Q: What are the target and the starting design?

A: The target is a BRCA1-associated RING domain protein 1-like from Ziziphus jujuba, possibly a single domain of it. The binder is a 68-residue minibinder.

Target: MDGELYNAAIDGLSDHNLIGNADNIRSSGQNNTILHIAAISGKLRRLEEDDYLLRFLYEQNNEGNTPFHIASKLGHLETVRILVEMARKTDVEQNKRLLIMQNNEKDTVLHEAVSHNHLEVVKLLIERTPIWLP

Starting design: PSSSEDLKELKRQLQRFIEAIQLVSESFEEYLKDNDENAEENYLKKKEAAEDARDRFREALEEIEKKQ

Here is the predicted structure of the unmutated complex.
Amino acid sequence: MDGELYNAAIDGLSDHNLIGNADNIRSSGQNNTILHIAAISGKLRRLEEDDYLLRFLYEQNNEGNTPFHIASKLGHLETVRILVEMARKTDVEQNKRLLIMQNNEKDTVLHEAVSHNHLEVVKLLIERTPIWLP
Amino acid sequence: PSSSEDLKELKRQLQRFIEAIQLVSESFEEYLKDNDENAEENYLKKKEAAEDARDRFREALEEIEKKQ
């Protein structure tokens, strides 16, 4: 991954000029997308009109973690809030359920939040994330 | 019970909730395929069960918060 793109992701993806061509770009270590890296930093900015970041929601790194798993594991509450809003927008359209996706340890995002004692993240997840189709 | 026992109960209710959500997803897929009253009724039952499981998980979380 290009250092300029990596720094933008660490800084929360606030520079949209750099992210438009990041679809197949992953870190060499854990195979992280730019959204995984933003989730690690906890600095993810608000969702933009283009919704470009939505394409990375279901991507799993070498540990099987989605960006959602990472933010929940690390307790980055505001980042989890943004990811929940993205999930509300996309789970219906993609016929997917981010809440039930499992990493390589068979853990969901809720398992990560509970296991790492991030109770505010747990509350946010059960109150705000769509659980079923209407 | 101790905080260890409360955490075990929370994890247990979490597992039940996750399983309930998975059953909703599976029953909805069957409803989309068959599009009949039996498949719809099964989906709605699973949806109600998932709501109940969420409430039990929330209660377990509240028990932990009371003891902080």

Structures and effects alike are computed from predicted models of the interface, not measured.

Q: How does the binder sit?

A: Its first helix lays Leu10, Leu14, Phe17, Ile18 and Ile21 across a largely hydrophobic target surface that includes Ile100, Thr108, Leu110, Val114 and Ile131. Its second helix sets Phe57 and Leu61 against the target's Leu119, Val122 and Ile126. Every residue numbered above 68 here belongs to the target.

Q: What does mutating glutamine 15 to aspartate do?

A: It is expected to help, and joins the baseline. Both side chains hydrogen-bond to the target's His111, but the charged carboxylate may be the better partner.

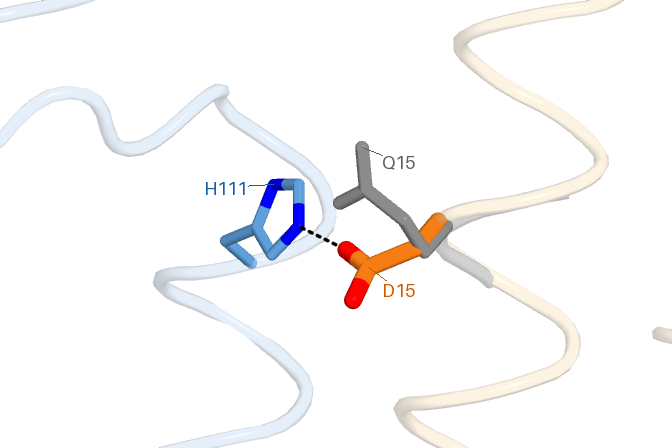
Glutamine 15 to aspartate beside the target's His111, with the old side chain gray, the new one orange and target residues blue. In every panel, a dashed line is a polar contact in that particular model; a bond that most other predictions lack is treated as absent in the text.

Q: And glutamate 19 to glutamine?

A: Predicted affinity rises, so this is kept too. Neither residue steadily touches the target. Binder Ile64 now packs against Leu119, but the contacts do not explain why removing this charge helps.

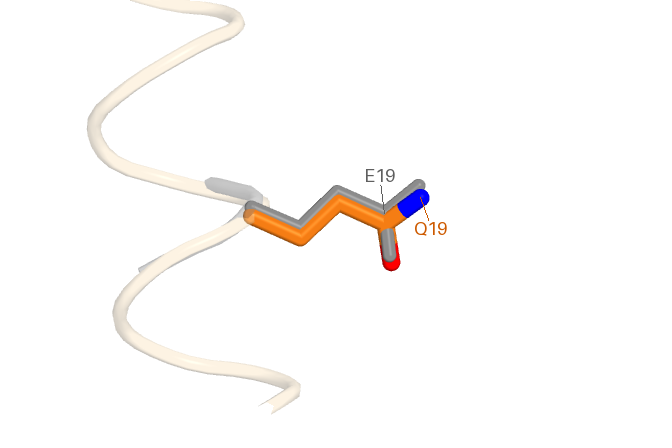
Glutamate 19 to glutamine, with no target residue close enough to show.

Q: Isoleucine 18 to valine?

A: It is expected to hurt and is dropped. Valine touches the target's His111 instead of Thr108, and with one carbon fewer may fill the space less well.

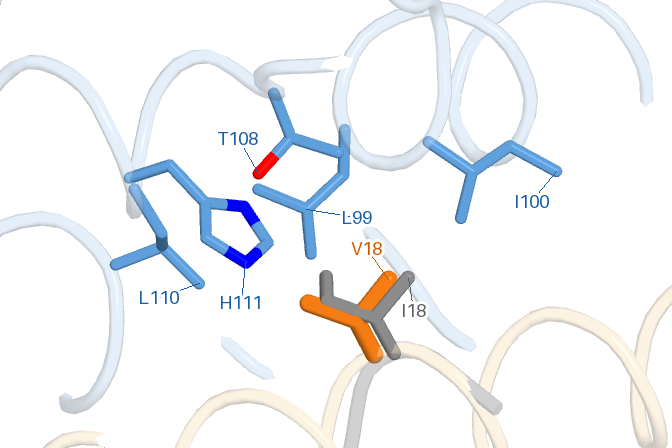
Isoleucine 18 to valine among the target's Leu99, Ile100, Thr108, Leu110 and His111.

Q: What about leucine 7 to isoleucine, leucine 14 to glutamate, phenylalanine 17 to leucine and phenylalanine 57 to valine together?

A: This variant is predicted to bind more weakly, and the baseline stands. Ile7 gains the target's Val114, but Glu14 loses His111 and Val114, Leu17 only grazes the surface, and Val57 loses Val122. Thinner hydrophobic packing and a charge beside Leu110 are plausible causes, though no mutation is isolated.

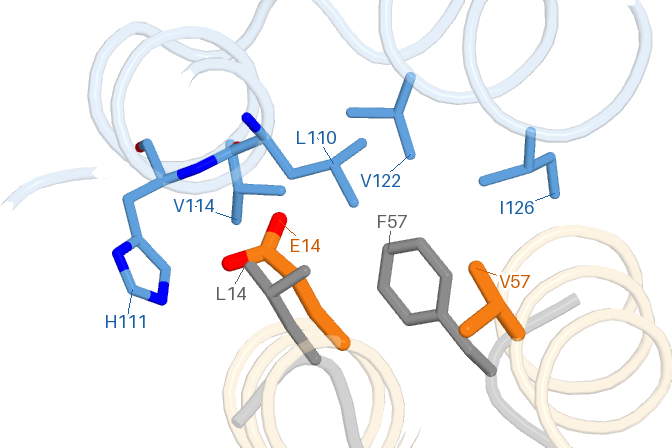
Leucine 14 to glutamate and phenylalanine 57 to valine, with the target's Leu110, His111, Val114, Val122 and Ile126.

Q: Valine 24 to arginine, phenylalanine 28 to histidine, phenylalanine 57 to tyrosine and glutamate 65 to lysine?

A: Predicted affinity falls sharply, and the set is discarded. The variant cannot be placed reliably, so its contacts are unknown. Glu65 had a salt bridge to the target's Lys123, which lysine cannot keep, but any of the four could be responsible.

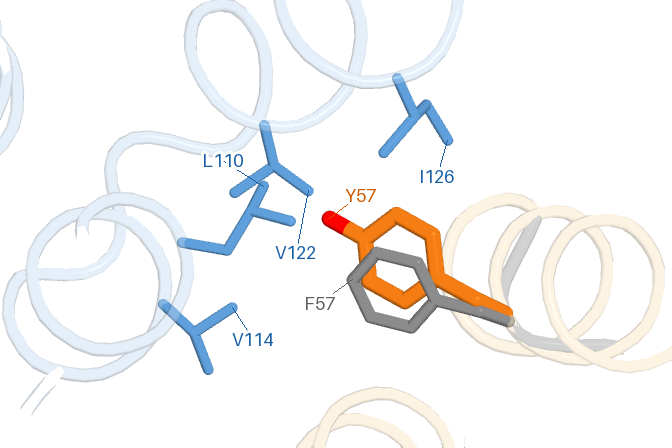
Phenylalanine 57 to tyrosine, overlaid on the earlier design's pose, near the target's Leu110, Val114, Val122 and Ile126.

Q: How does glutamate 51 to asparagine fare?

A: It is expected to hurt badly and is not kept. Glu51 packs against the target's Trp132 and hydrogen-bonds to it, whereas the shorter, neutral asparagine hardly reaches. Binder Phe17 also loses Ile131 and Lys47 loses Trp132, suggesting a looser hold on that loop.

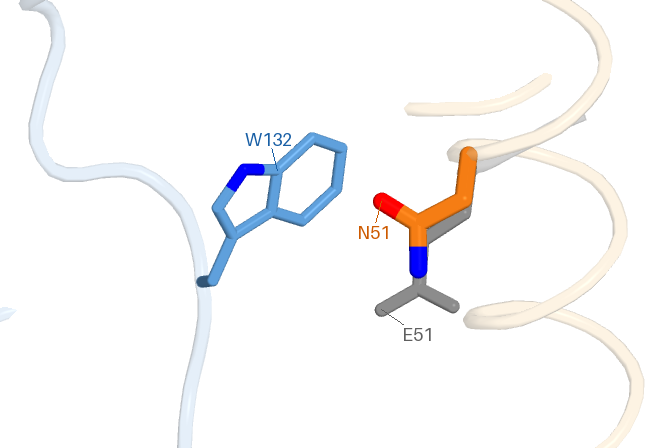
Glutamate 51 to asparagine beside the target's Trp132.

Q: Phenylalanine 57 to isoleucine?

A: Predicted affinity holds about level, and the baseline stays. Isoleucine keeps the target's Ile126 but loses Val122, while binder Arg54 gains packing and a backbone hydrogen bond at Ile126, perhaps compensating. An aromatic ring seems dispensable here.

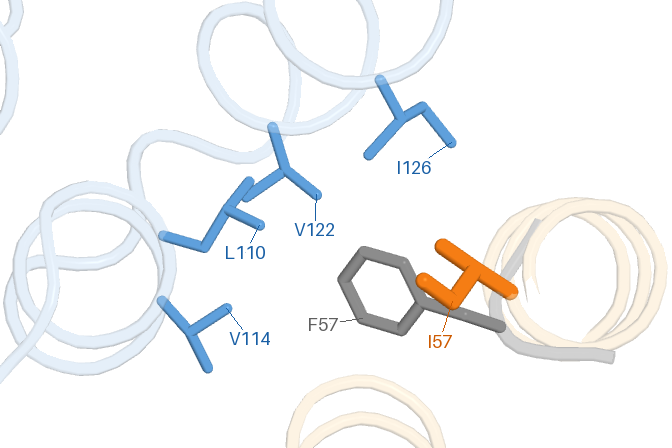
Phenylalanine 57 to isoleucine, with the target's Leu110, Val114, Val122 and Ile126.

Q: Arginine 54 to alanine?

A: The variant is predicted to bind much more weakly, so arginine stays. Arg54 only brushes the target's Ile126, Ile131 and Trp132, and alanine makes no lasting contact. Hydrogen bonds from binder Glu51 to Trp132 and Lys47 to the Leu133 backbone also vanish, so arginine may support its neighbors.

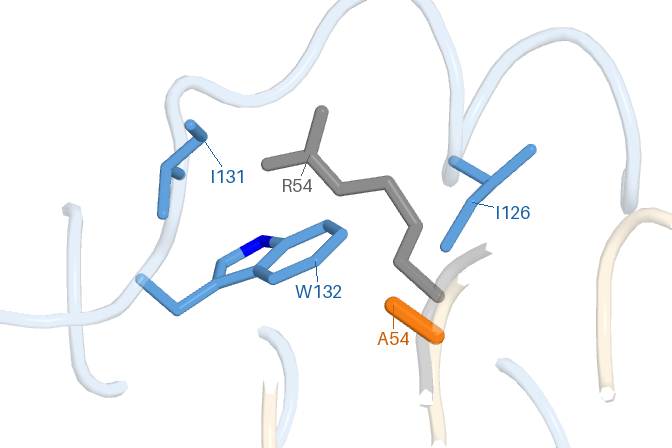
Arginine 54 to alanine near the target's Ile126, Ile131 and Trp132.

Q: What happens with leucine 10 to histidine?

A: Predicted affinity falls steeply, and leucine is retained. Both residues pack against the target's Val114, but a polar ring probably suits that nonpolar partner less well. Binder Phe17 loses Ile131 and Ile64 loses Leu119, hinting at a wider shift.

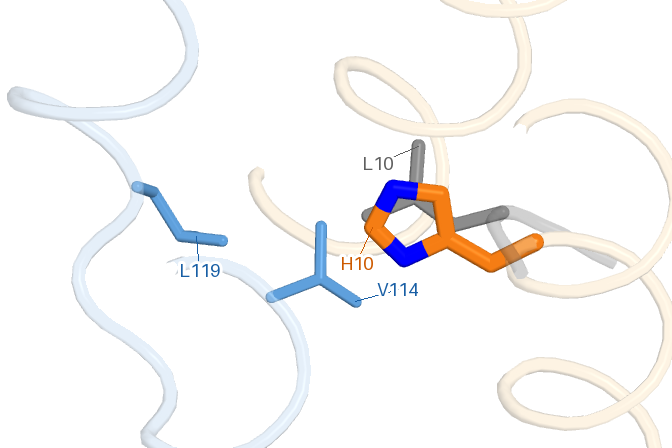
Leucine 10 to histidine, with the target's Val114 and Leu119.

Q: Aspartate 15 to proline, lysine 47 to tyrosine, glutamate 51 to glutamine and arginine 58 to leucine?

A: Together they are expected to hurt greatly, and none is kept. Hydrogen bonds to the target's His111, Trp132 and Leu133 backbone disappear, although Leu58 still meets Ile126. Proline can also distort a helix, but the blame cannot be divided.

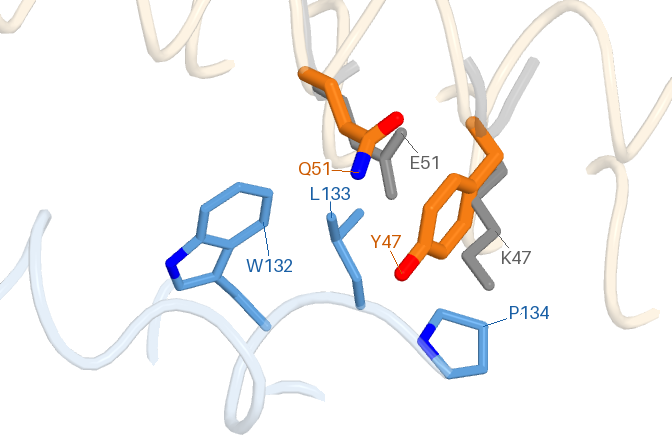
Lysine 47 to tyrosine and glutamate 51 to glutamine beside the target's Trp132, Leu133 and Pro134.

Q: Leucine 14 to alanine?

A: This is predicted to bind more weakly, leaving the baseline unchanged. Leucine spans the target's Leu110, His111 and Val114, while alanine reaches only Leu110. Binder Phe17 and Ile21 also lose Ile131, so the helix may seat less well in this setting.

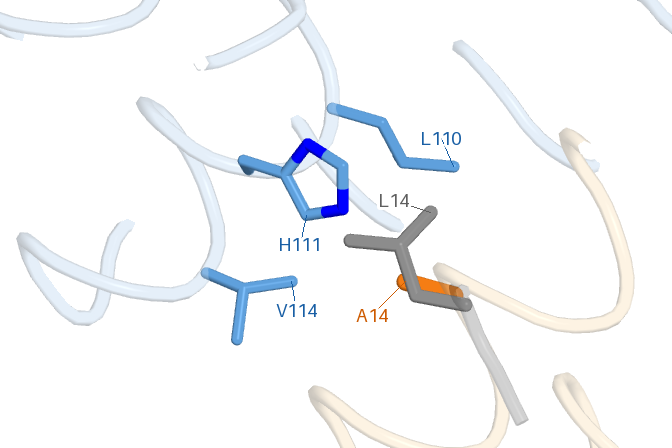
Leucine 14 to alanine against the target's Leu110, His111 and Val114.

Q: And leucine 14 to alanine with serine 25 to aspartate, arginine 56 to phenylalanine and glutamate 65 to glutamine?

A: Predicted affinity rises, and all four enter the baseline. Ala14 now touches the target's Leu110 and His111, and binder Ile18 gains Leu99 and Leu110. Where Ser25 made only glancing contact, Asp25 forms a salt bridge with Arg97. Gln65 gives up the Lys123 salt bridge but replaces a like-charge encounter with Glu120 by a hydrogen bond. Position 56 stays off the target. Better charge matching may contribute, but the round credits no single mutation. Since alanine alone is expected to hurt, its companions evidently matter.

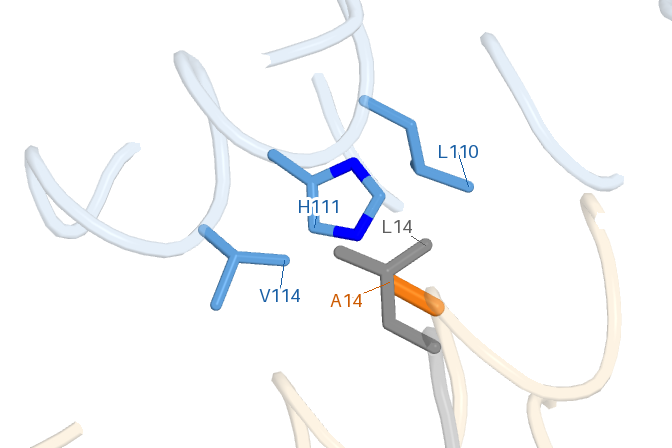
Leucine 14 to alanine in the combined variant, with the target's Leu110, His111 and Val114.

Q: Leucine 7 to arginine?

A: It is expected to make little difference and is not adopted. Leucine skims the target's Val114 and Ser115, and arginine rests on Ser115. This position seems peripheral enough to tolerate a charge.

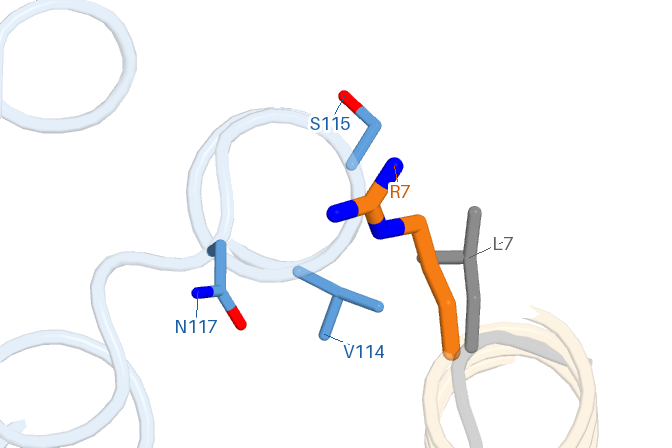
Leucine 7 to arginine near the target's Val114, Ser115 and Asn117.

Q: Alanine 14 to serine, phenylalanine 17 to methionine, alanine 50 to glycine and glutamate 51 to aspartate?

A: The combination is predicted to bind far more weakly and is dropped. Ser14 loses the target's His111, and positions 17, 50 and 51 all let go of Ile131, with Met17 meeting Ile126 instead. Uncovering Ile131 may be the cost, and glycine can weaken a helix, but these effects are not separated.

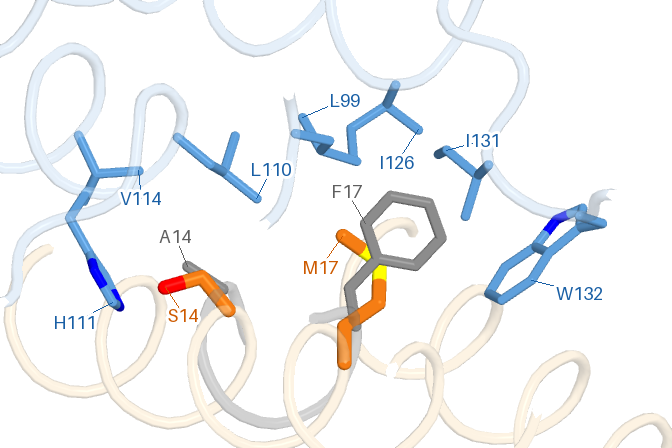
Phenylalanine 17 to methionine and alanine 14 to serine, with target residues including Leu110, His111, Ile126 and Ile131.

Q: What about alanine 14 to glutamine?

A: It is expected to hurt, so alanine remains. Glutamine adds packing on the target's Val114 and a hydrogen bond to the His111 backbone, yet binder Ile18 loses Leu99 and Arg54 loses its bond to the Thr129 backbone. A polar group may fit poorly here despite the added contacts.

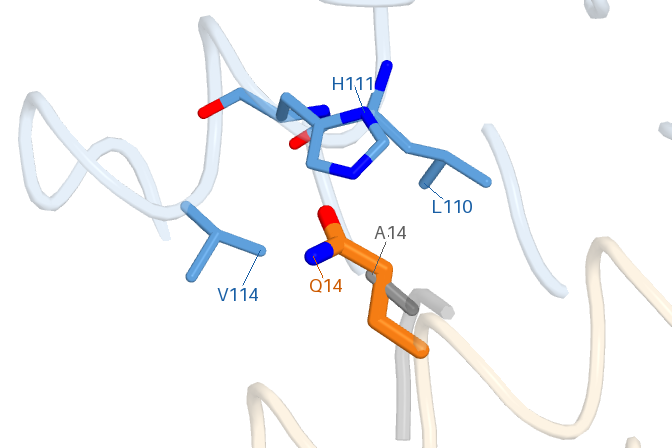
Alanine 14 to glutamine beside the target's Leu110, His111 and Val114.

Q: Lysine 47 to arginine?

A: Predicted affinity is essentially unchanged, and lysine stays. Both long, positive side chains lie against the target's Trp132, and arginine's added contact with Ile131 brings no evident benefit.

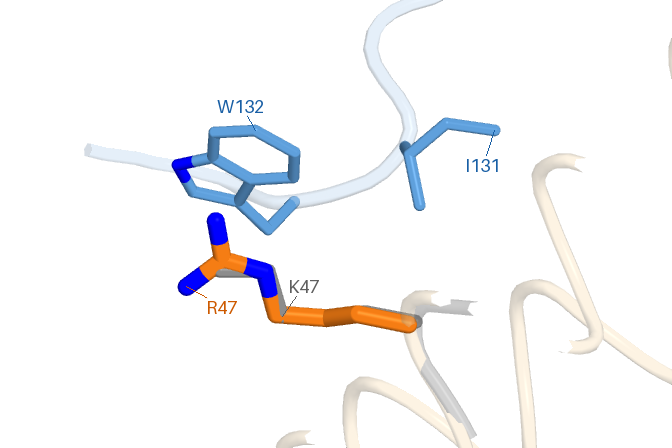
Lysine 47 to arginine with the target's Ile131 and Trp132.

Q: Isoleucine 21 to leucine?

A: Predicted affinity falls, and the mutation is dropped. Isoleucine packs against the target's Arg97 and Ile131, whereas leucine meets Leu99, Ile100 and Trp132. Binder Val24 loses Ile131 and Trp132 too. The two residues are the same size, so branching probably matters.

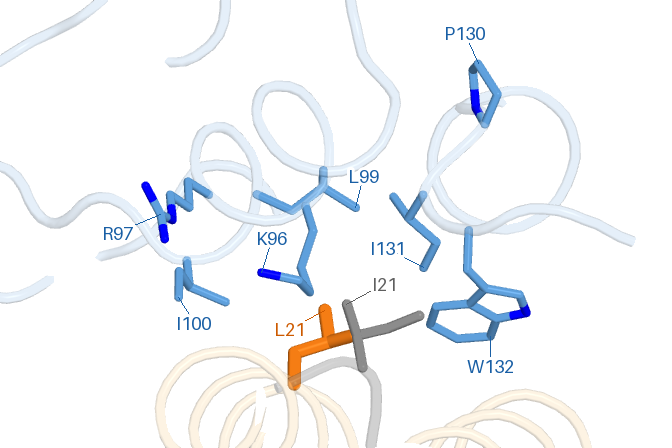
Isoleucine 21 to leucine among target residues including Arg97, Leu99, Ile100, Ile131 and Trp132.

Q: Which design comes out best?

A: The round 12 design, which carries Ala14, Asp15, Gln19, Asp25, Phe56 and Gln65. Its interface is modelled with confidence, and it is predicted to bind far more tightly than the start.

Final design: PSSSEDLKELKRQADRFIQAIQLVDESFEEYLKDNDENAEENYLKKKEAAEDARDFFREALEEIQKKQ

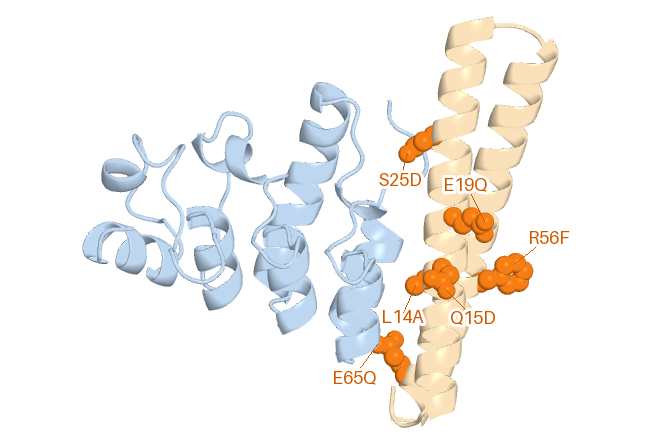
The final complex, with the target pale blue, the binder pale orange and side chains that differ from the start as orange spheres.

Q: What does this target want from a binder?

A: The predictions favor a hydrophobic center: binder Leu10 on the target's Val114, Ile18 on Leu99 and Leu110, Phe17 and Ile21 on Ile131, and Phe57 and Leu61 on Val122 and Ile126. Isoleucine also serves at 57. Position 14 appears to prefer a nonpolar residue, with alanine succeeding only alongside other mutations.

Around that center, they favor Asp15 by the target's His111, neutral Gln19, and long, charged Glu51 and Arg54 by the loop holding Ile131 and Trp132. Asp25 facing Arg97 and Gln65 facing Glu120 are supported only as part of a group. They disfavor polar residues at 10 and 14, shorter ones at 18, 51 and 54, and leucine at 21.